A nanobody against a bacterial MmcQ/YjbR family DNA-binding protein

We start with a nanobody that sits against the helices of its target, a bacterial DNA-binding protein of the MmcQ/YjbR family, using its three CDR loops and part of its framework. Every structure and every effect on binding here is computed, and none is measured.

The target: MDGGLTSYDFRKSLPHLALSFPDATEQPHFEITSFRVGKKIFATLNADHNRATLLLPLLQQDAIVSLNPEAFSPVPNKWGTHGWTHVDLKQVKKGLLTDALEVAYTAVAPKKPTSATKSSKPTKSKAGRKS

The starting nanobody: QVQLVESGGGSVQAGGSLRLSCAASGSISSILIVGWFRQAPGKEREGVAALSKSSGYKYYADSVKGRFTVSLDNAKNTVYLQMNSLKPEDTALYYCAAISRVPGDGGDPRIYAYWGQGTQVTVSA

Computed backbone of the complex, before any changes:
């Protein structure tokens, strides 16, 4: 009851959310659709199984999965250890899905140079991609 | 620069209560997700409680459900962990983490994970 739409709506609303990001495109292939910036996939949708996957940086994956394991879990193979994360669309809340999708998109989107040039924290942060 | 500043740790007898605070400072445009983790000596880190700012959804580990409450003061960008009915098994280093947007120099949004240094909670029998 977190103010989000039902999980059924996410099969329809997830493509809208993913494609709202700059330069995002979709590539449908049967029951799986990928969402990309150029050649880089940041999300997929398997509508028939009410499941999405998101490519999350490892520190953000760790935090999101640990903080909401009911809806988020690493893909159970080497892809999960590289950041691919299952999302159960029947369990996830809209705000959490939107947050996680933004994390995934932001991680693969082209970056402008920043004056900081390093964005990693000294502890468990790994968000410091330069580009 | 974003910093997470924790406070409220200390020693308490079993059955007691403590309230932890985690305040975010620096150039932060918005918190997306914030939560509390703990790590006892010789154990792996575990998530304790979390909150999504946009949805208000709260998660609690089974071991603390019904005893701990996470809340957010939006005006202060401060998250709290109220810990009641404390047990010796709750003894750990507690630290907060946040996933937050920050402004990039070129105008691009950045999203980073931030971690505090932690505050010790010790519960004696």
């Amino acid at each position: 009851m977190d103010g989000g739409l039902t999980s059924y709506d996410f099969r329809k609303s997830l493509p809208h959310l993913a494609l709202s990001f700059p330069d995002a495109t979709e590539q449908p292939h049967f029951e799986i659709t990928s969402f990309r910036v150029g050649k880089k996939i940041f999300a997929t949708l398997n509508a028939d199984h009410n499941r999405a996957t998101l490519l999350l940086p490892l520190l953000q994956q760790d935090a999101i999965v640990s903080l909401n394991p009911e809806a988020f879990s690493p893909v159970p193979n080497k892809w999960g250890t590289h950041g691919w994360t299952h999302v159960d669309l029947k369990q996830v809340k809209k705000g959490l899905l939107t947050d996680a999708l933004e994390v995934a998109y932001t991680a693969v989107a082209p970056k402008k140079p920043t004056s900081a040039t390093k964005s990693s924290k000294p502890t468990k942060s790994k968000a410091g991609r330069k580009s | 620069q974003v910093q997470l500043v924790e406070s409220g740790g200390g020693s308490v007898q079993a059955g007691g209560s403590l309230r932890l605070s985690c305040a975010a400072s620096g150039s932060i445009s918005s918190i997306l997700i914030v939560g509390w983790f703990r790590q006892a000596p010789g154990k792996e880190r575990e998530g304790v409680a979390a909150l999504s700012k946009s949805s208000g959804y709260k998660y609690y580990a089974d071991s603390v459900k019904g005893r701990f409450t996470v809340s957010l003061d939006n005006a202060k960008n401060t998250v709290y962990l109220q810990m009641n009915s404390l047990k010796p098994e709750d003894t750990a280093l507690y630290y907060c983490a946040a996933i937050s947007r920050v402004p990039g120099d070129g105008g691009d949004p950045r999203i980073y994970a931030y971690w505090g240094q932690g505050t010790q909670v010790t519960v004696s029998a």

Numbering runs sequentially along each chain and follows no antibody scheme. On one side of the site, the binder's Phe37, Ala50 and Tyr59 gather around target Leu67, and its Arg45 pairs with target Asp62. In the middle, binder Ile33 and Ile99 rest on target Ile64. Along the other side, binder Ser52 and Ser54 hydrogen-bond to target Asp99, while binder Arg101 forms a salt bridge with target Glu102. All mutations are in the binder, and each mutant is built from and compared with the best design so far, the incumbent.

Mutant 1. Changing leucine 32 to phenylalanine and tyrosine 59 to glutamate computes as strongly negative for binding. Leu32, in CDR1, only grazes target Asp99, Glu102 and Val103, while Tyr59, in CDR2, lies against target Leu67. A charge is plausibly a poor partner for that leucine, but the mutant has no reliable placement to inspect, and either mutation could be responsible.

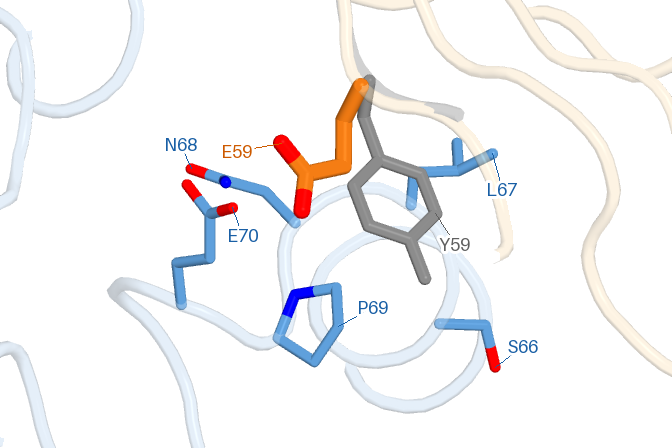
Tyrosine 59 to glutamate, overlaid on the incumbent's pose near target Leu67 and Glu70, with the old side chain gray, the new one orange and target residues blue. Throughout, dashed lines are the polar contacts of just the one model drawn; the text counts only contacts that most of the models share.

Mutant 2. With isoleucine 33 to methionine and serine 54 to tyrosine, the nanobody is predicted to bind much more loosely. Ile33 meets target Ile64 and Asp99, and Ser54 hydrogen-bonds to that same aspartate. No dependable pose emerges, perhaps because both neighbors of the aspartate change shape at once.

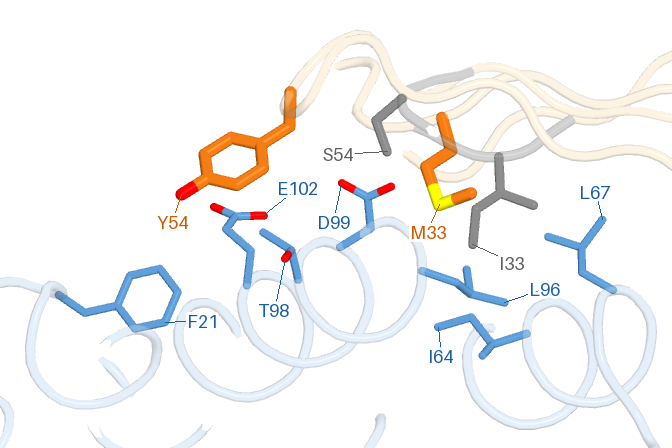
Isoleucine 33 to methionine and serine 54 to tyrosine, with target Ile64, Leu67 and Asp99.

Mutant 3. The predicted affinity conferred by serine 55 to threonine and isoleucine 111 to leucine trails the incumbent's. Ser55 only skims target Gly95, but Ile111, in CDR3, nestles against target Glu102, Val103 and Thr106. Leucine branches at a different carbon and may fit there less well, though the new pose is too uncertain to tell.

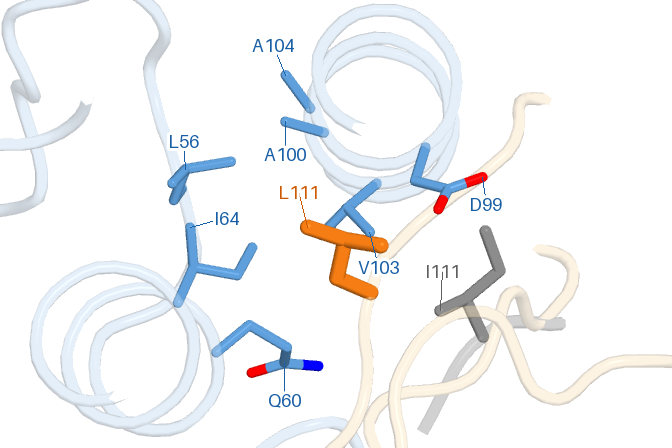
Isoleucine 111 to leucine, overlaid on the incumbent's pose near target Gln60, Ile64 and Val103.

Mutant 4. In terms of computed binding, isoleucine 99 to valine with tyrosine 112 to phenylalanine is a long step backward. Binder Ile99 covers target Gln60 and Ile64, while Tyr112 just brushes that glutamine. Each mutation trims away a small group, and the docking becomes unreliable. One reading is that valine leaves the center of the interface underfilled.

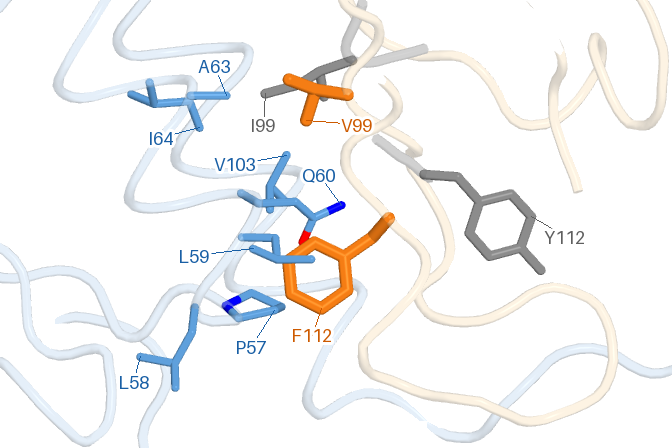
Isoleucine 99 to valine and tyrosine 112 to phenylalanine, with target Gln60, Ala63 and Ile64.

Mutant 5. Following serine 55 to phenylalanine and isoleucine 111 to leucine, predicted binding is reduced, and the pose is again unresolved. Very different residues at position 55 give a similar loss alongside Leu111. That casts suspicion on disturbing the isoleucine's fit against target Val103 and Thr106, although this mutation is never tested alone.

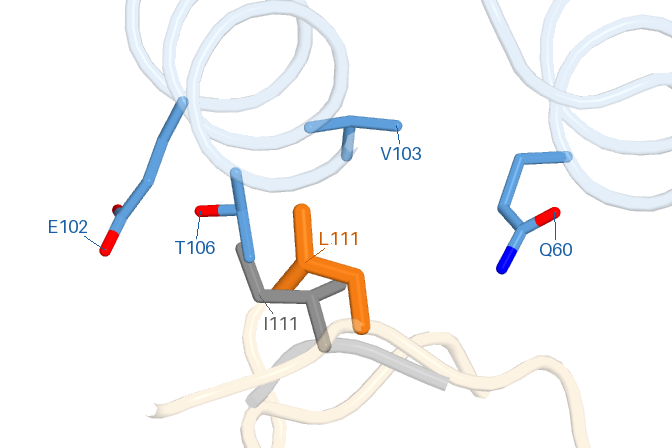
Isoleucine 111 to leucine, with target Gln60, Glu102, Val103 and Thr106.

Mutant 6. Changing glycine 35 to methionine and tyrosine 59 to aspartate computes as strongly negative for binding, with no trustworthy complex. Both original residues face target Leu67, the glycine only lightly. Methionine may crowd that spot, and aspartate, like glutamate earlier, replaces a broad ring with a charge beside a hydrophobic side chain.

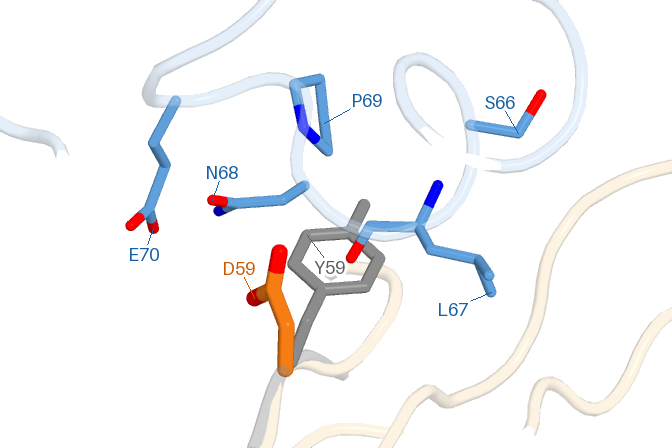
Tyrosine 59 to aspartate, overlaid on the incumbent's pose near target Leu67 and Glu70.

Mutant 7. With serine 52 to arginine and serine 54 to arginine, the nanobody is predicted to bind more loosely. Both serines hydrogen-bond to target Asp99, so positive charge looks like a natural match, yet the mutant finds no settled position. There may be no room for two long side chains together, which tells us little about either one alone.

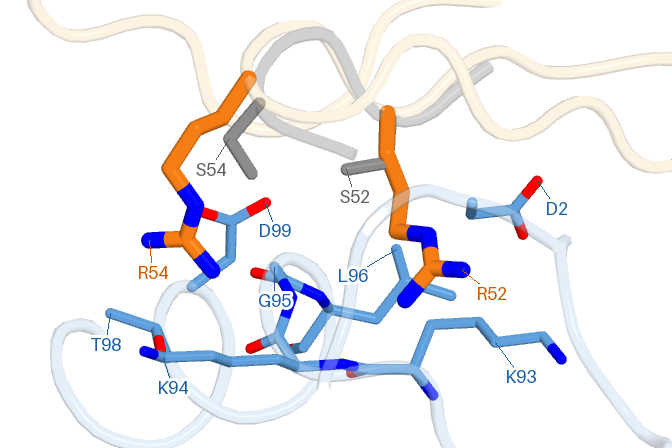
Serines 52 and 54 to arginine, overlaid on the incumbent's pose near target Gly95, Thr98 and Asp99.

Mutant 8. The predicted affinity conferred by leucine 32 to methionine and arginine 101 to glutamine falls far below the incumbent's. Leu32 makes only glancing contact, whereas Arg101 forms the salt bridge with target Glu102. Neutral glutamine cannot replace that charge pairing, a likely but unproven reason why no clear pose appears.

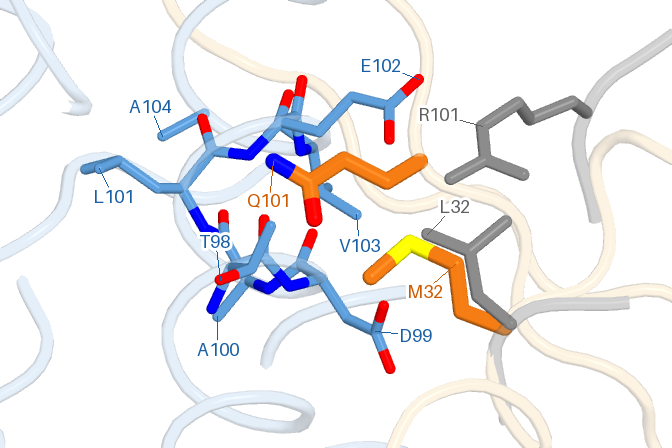
Leucine 32 to methionine and arginine 101 to glutamine, overlaid on the incumbent's pose near target Asp99, Glu102 and Val103.

Mutant 9. In terms of computed binding, leucine 32 to alanine with tyrosine 57 to threonine is a large step backward. Tyr57, in CDR2, leans on target Lys93, and threonine may be too short to reach it. Alanine may also leave a gap near target Val103. With the placement in doubt, we cannot separate these possibilities.

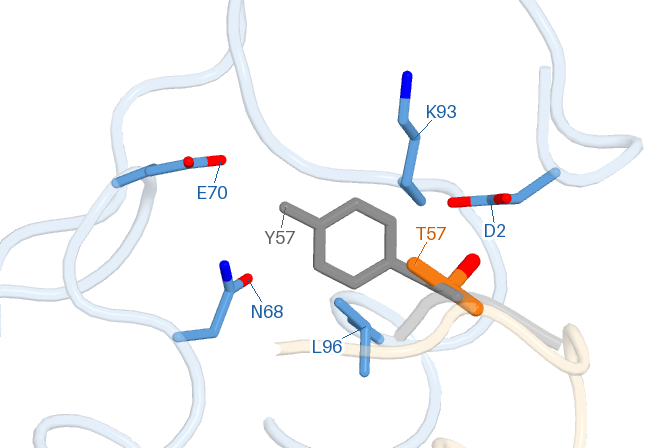
Tyrosine 57 to threonine, overlaid on the incumbent's pose near target Glu70, Lys93 and Leu96.

Mutant 10. Following glycine 104 to aspartate and alanine 113 to leucine, predicted binding is greatly enhanced. Both lie in CDR3. Ala113 touches target Gln60, whereas the longer leucine reaches target Leu59 and Ala63, plausibly burying more hydrophobic surface. Gly104 has no steady partner, and the aspartate comes just within reach of target Lys111, an opposite charge. The pose shifts too: binder Arg45 loses its salt bridge, while binder Arg110 gains contact with target Ala107 and a hydrogen bond to the backbone of target Ala109. Neither mutation can take sole credit, and both go forward in the new incumbent.

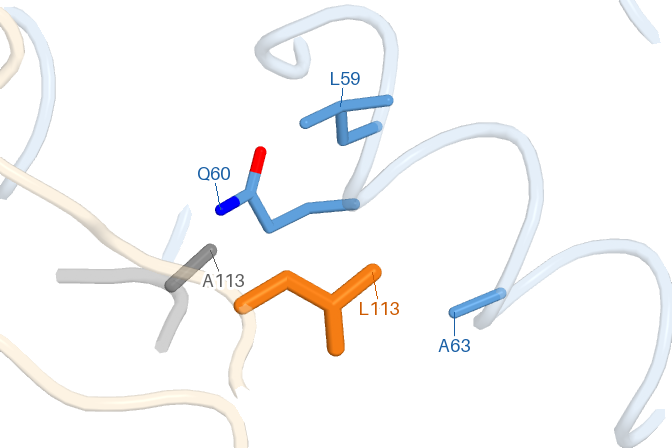
Alanine 113 to leucine, with target Leu59, Gln60 and Ala63.

Mutant 11. Changing isoleucine 33 to phenylalanine and aspartate 108 to methionine computes as strongly negative for binding. Ile33 now rests against target Asp99, where a ring may be too bulky. Asp108 has no lasting target contact, though it could help shape CDR3. The mutant yields no credible pose to settle the question.

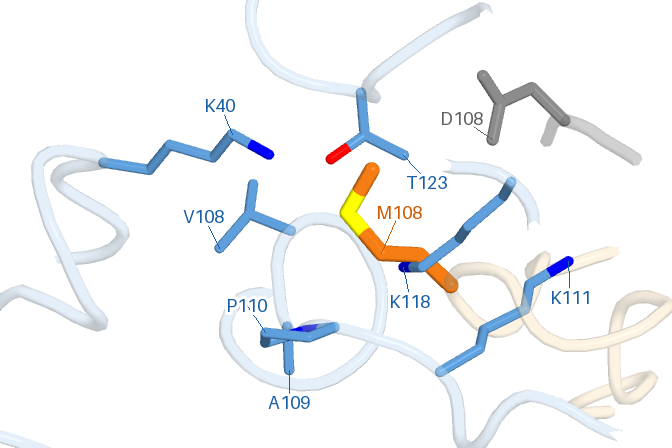
Aspartate 108 to methionine, overlaid on the incumbent's pose near target Ala109, Pro110 and Lys111.

Mutant 12. With tyrosine 57 to glutamate and isoleucine 99 to phenylalanine, the nanobody is predicted to bind more tightly. Tyr57 lies along target Lys94 and Gly95 in the incumbent. The glutamate instead sits against target Lys93, a complementary charge, and hydrogen-bonds to the backbone of target Gly95. Phe99 keeps the isoleucine's contacts with target Gln60 and Ile64 and adds Ala63, suggesting a better-filled center. As the pose adjusts, binder Tyr59 gains a hydrogen bond to the backbone of target Leu96. This pair joins the incumbent.

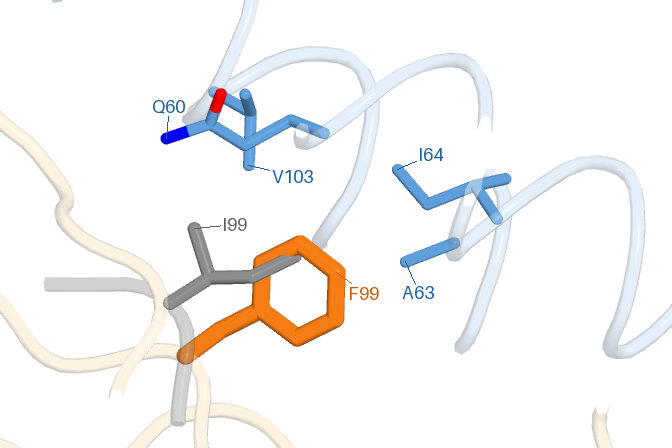
Isoleucine 99 to phenylalanine, with target Gln60, Ala63, Ile64 and Val103.

Mutant 13. The predicted affinity conferred by leucine 32 to isoleucine and phenylalanine 99 to leucine trails the incumbent's by a wide margin. Position 32 keeps its contact with target Asp99 but loses Glu102. Position 99 keeps target Gln60 and Ile64 but loses Ala63. Both replacements are hydrophobic, so shape and reach seem to matter here.

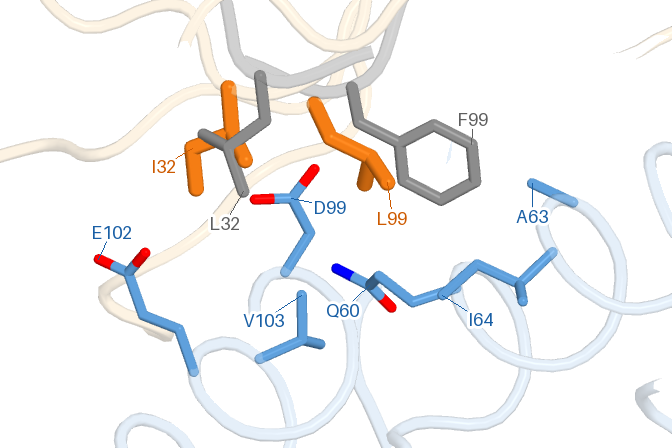
Phenylalanine 99 to leucine and leucine 32 to isoleucine, with target Ala63, Ile64, Asp99 and Glu102.

Mutant 14. In terms of computed binding, glycine 107 to phenylalanine with tyrosine 112 to tryptophan is a step backward. Gly107 makes a backbone-to-backbone hydrogen bond with target Lys112, and phenylalanine merely leans on that residue. Trp112, like the tyrosine, hardly reaches target Gln60. Binder Arg110 also loses its hydrogen bonds to the target backbone, so the loop may need glycine's flexibility to lie properly.

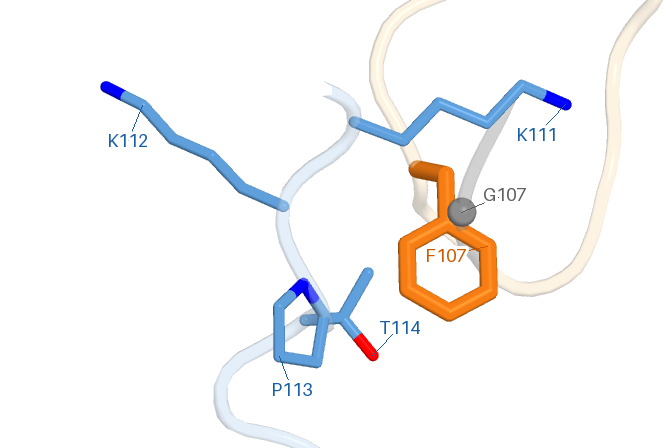
Glycine 107 to phenylalanine, with target Lys111, Lys112 and Pro113.

Mutant 15. Following lysine 58 to asparagine and arginine 110 to lysine, predicted binding is essentially unaltered. Position 58 stays at the fringe of target Lys93. Arg110 hydrogen-bonds to the backbone of target Thr106 and Ala109, whereas lysine finds no stable partner and the pose shifts. Those bonds therefore appear dispensable. We keep the incumbent.

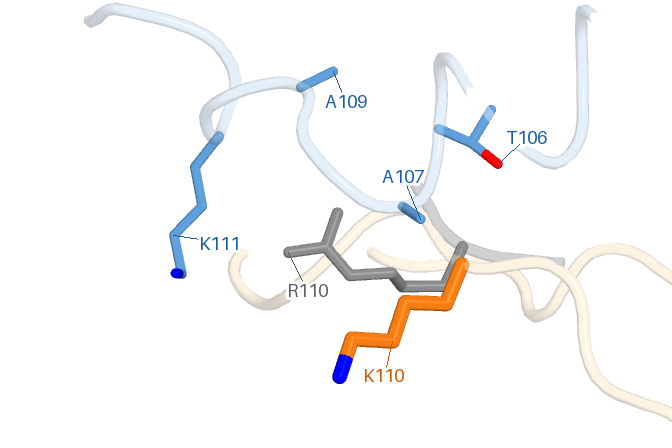
Arginine 110 to lysine, with target Thr106, Ala107 and Ala109.

Mutant 16. Changing phenylalanine 99 to leucine and arginine 110 to glutamine computes as negative for binding. Gln110 retains only a light touch on target Thr106, Leu99 again falls short of target Ala63, and binder Leu32 slips off target Asp99. Since the arginine's bonds seem expendable, losing the ring is the likelier cause.

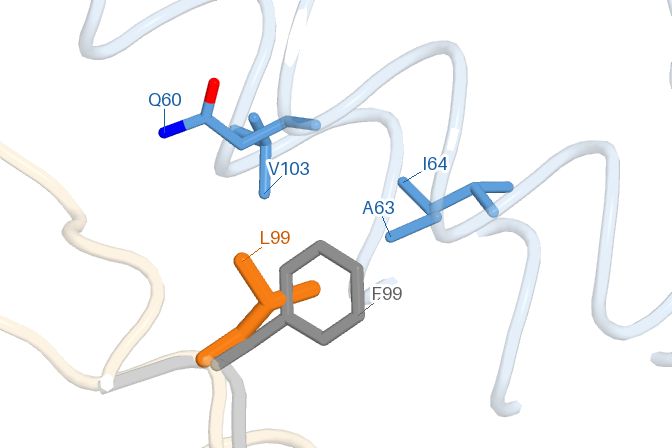
Phenylalanine 99 to leucine, with target Gln60, Ala63 and Ile64.

Mutant 17. With arginine 101 to asparagine and glycine 106 to proline, the nanobody is predicted to bind far more loosely, and its position becomes uncertain. Gly106 only skirts target Lys112 and Thr114, but proline could stiffen the loop unhelpfully. Asparagine, like glutamine before it, removes the charge that pairs with target Glu102, which again points to that salt bridge.

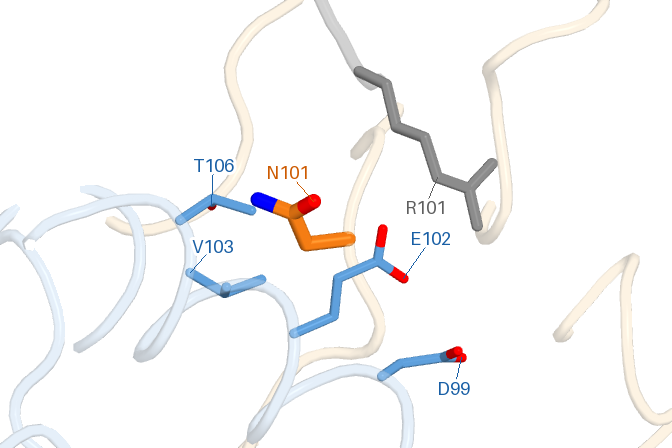
Arginine 101 to asparagine, overlaid on the incumbent's pose near target Asp99, Glu102 and Val103.

Mutant 18. The predicted affinity conferred by serine 54 to arginine and serine 55 to asparagine exceeds the incumbent's. Ser54 by now scarcely reaches target Asp99. Arginine lies along target Thr98 and forms salt bridges with Asp99 and Glu102, while Asn55 remains peripheral to target Gly95. The arginine thus looks like the main contributor, and unlike in mutant 7 it has Ser52 beside it. Elsewhere, binder Pro109 gains contact with target Ala109 and Lys111 as binder Arg110 gives up its backbone bonds. Both mutations are kept.

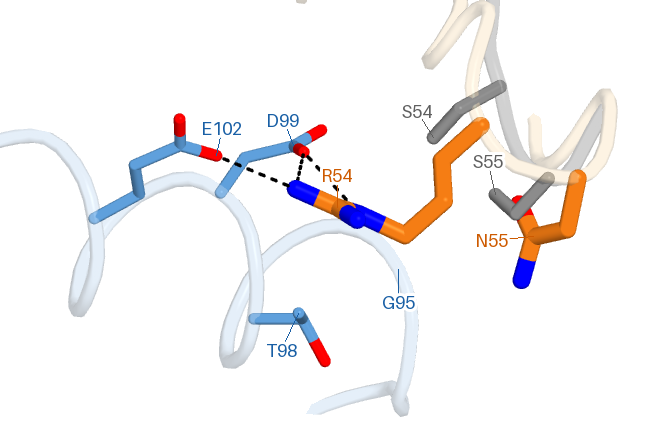
Serine 54 to arginine and serine 55 to asparagine, with target Gly95, Thr98, Asp99 and Glu102.

That mutant is the best design overall, with a confidently modelled interface and far better predicted binding than the start. It carries Arg54, Asn55, Glu57, Phe99, Asp104 and Leu113.

The final nanobody: QVQLVESGGGSVQAGGSLRLSCAASGSISSILIVGWFRQAPGKEREGVAALSKRNGEKYYADSVKGRFTVSLDNAKNTVYLQMNSLKPEDTALYYCAAFSRVPDDGGDPRIYLYWGQGTQVTVSA

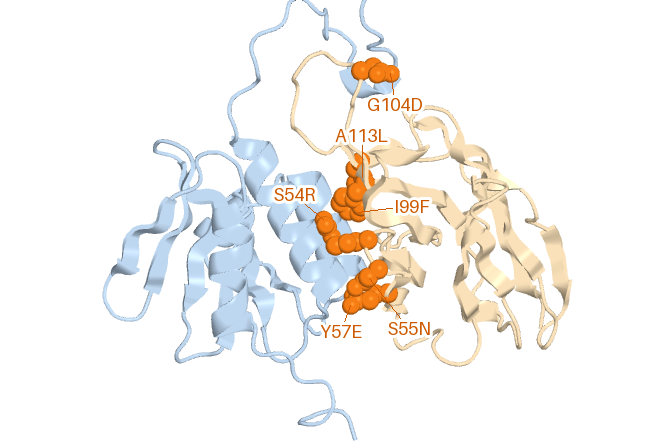
The final complex, with the target pale blue, the binder pale orange and the side chains that differ from the start as orange spheres.

So what does this target want? Because the mutations come in pairs, the lessons for single positions are inferences. The predictions favor well-fitted hydrophobic side chains along the helix from target Leu59 to Leu67: an aromatic ring at binder position 99, leucine at 113, and the original Phe37 and Ala50. Across target Asp99 and Glu102 they favor positive charge, from binder Arg54 and Arg101, with a small hydrogen-bonding serine at 52 and Leu32, Ile33 and Ile111 fitting closely nearby. Near target Lys93, they favor binder Glu57 and Tyr59, which also hydrogen-bond to the target backbone. At the edge, binder Gly107 and Pro109 hold the target's lysine-rich loop, while positions 58 and 110 appear more forgiving.

The predictions argue against shrinking binder position 99, neutralizing 101, putting an acid at 59, placing arginines at both 52 and 54, or replacing the CDR3 glycines 106 and 107 with rigid or bulky residues. Even swaps between leucine and isoleucine deserve caution against this surface.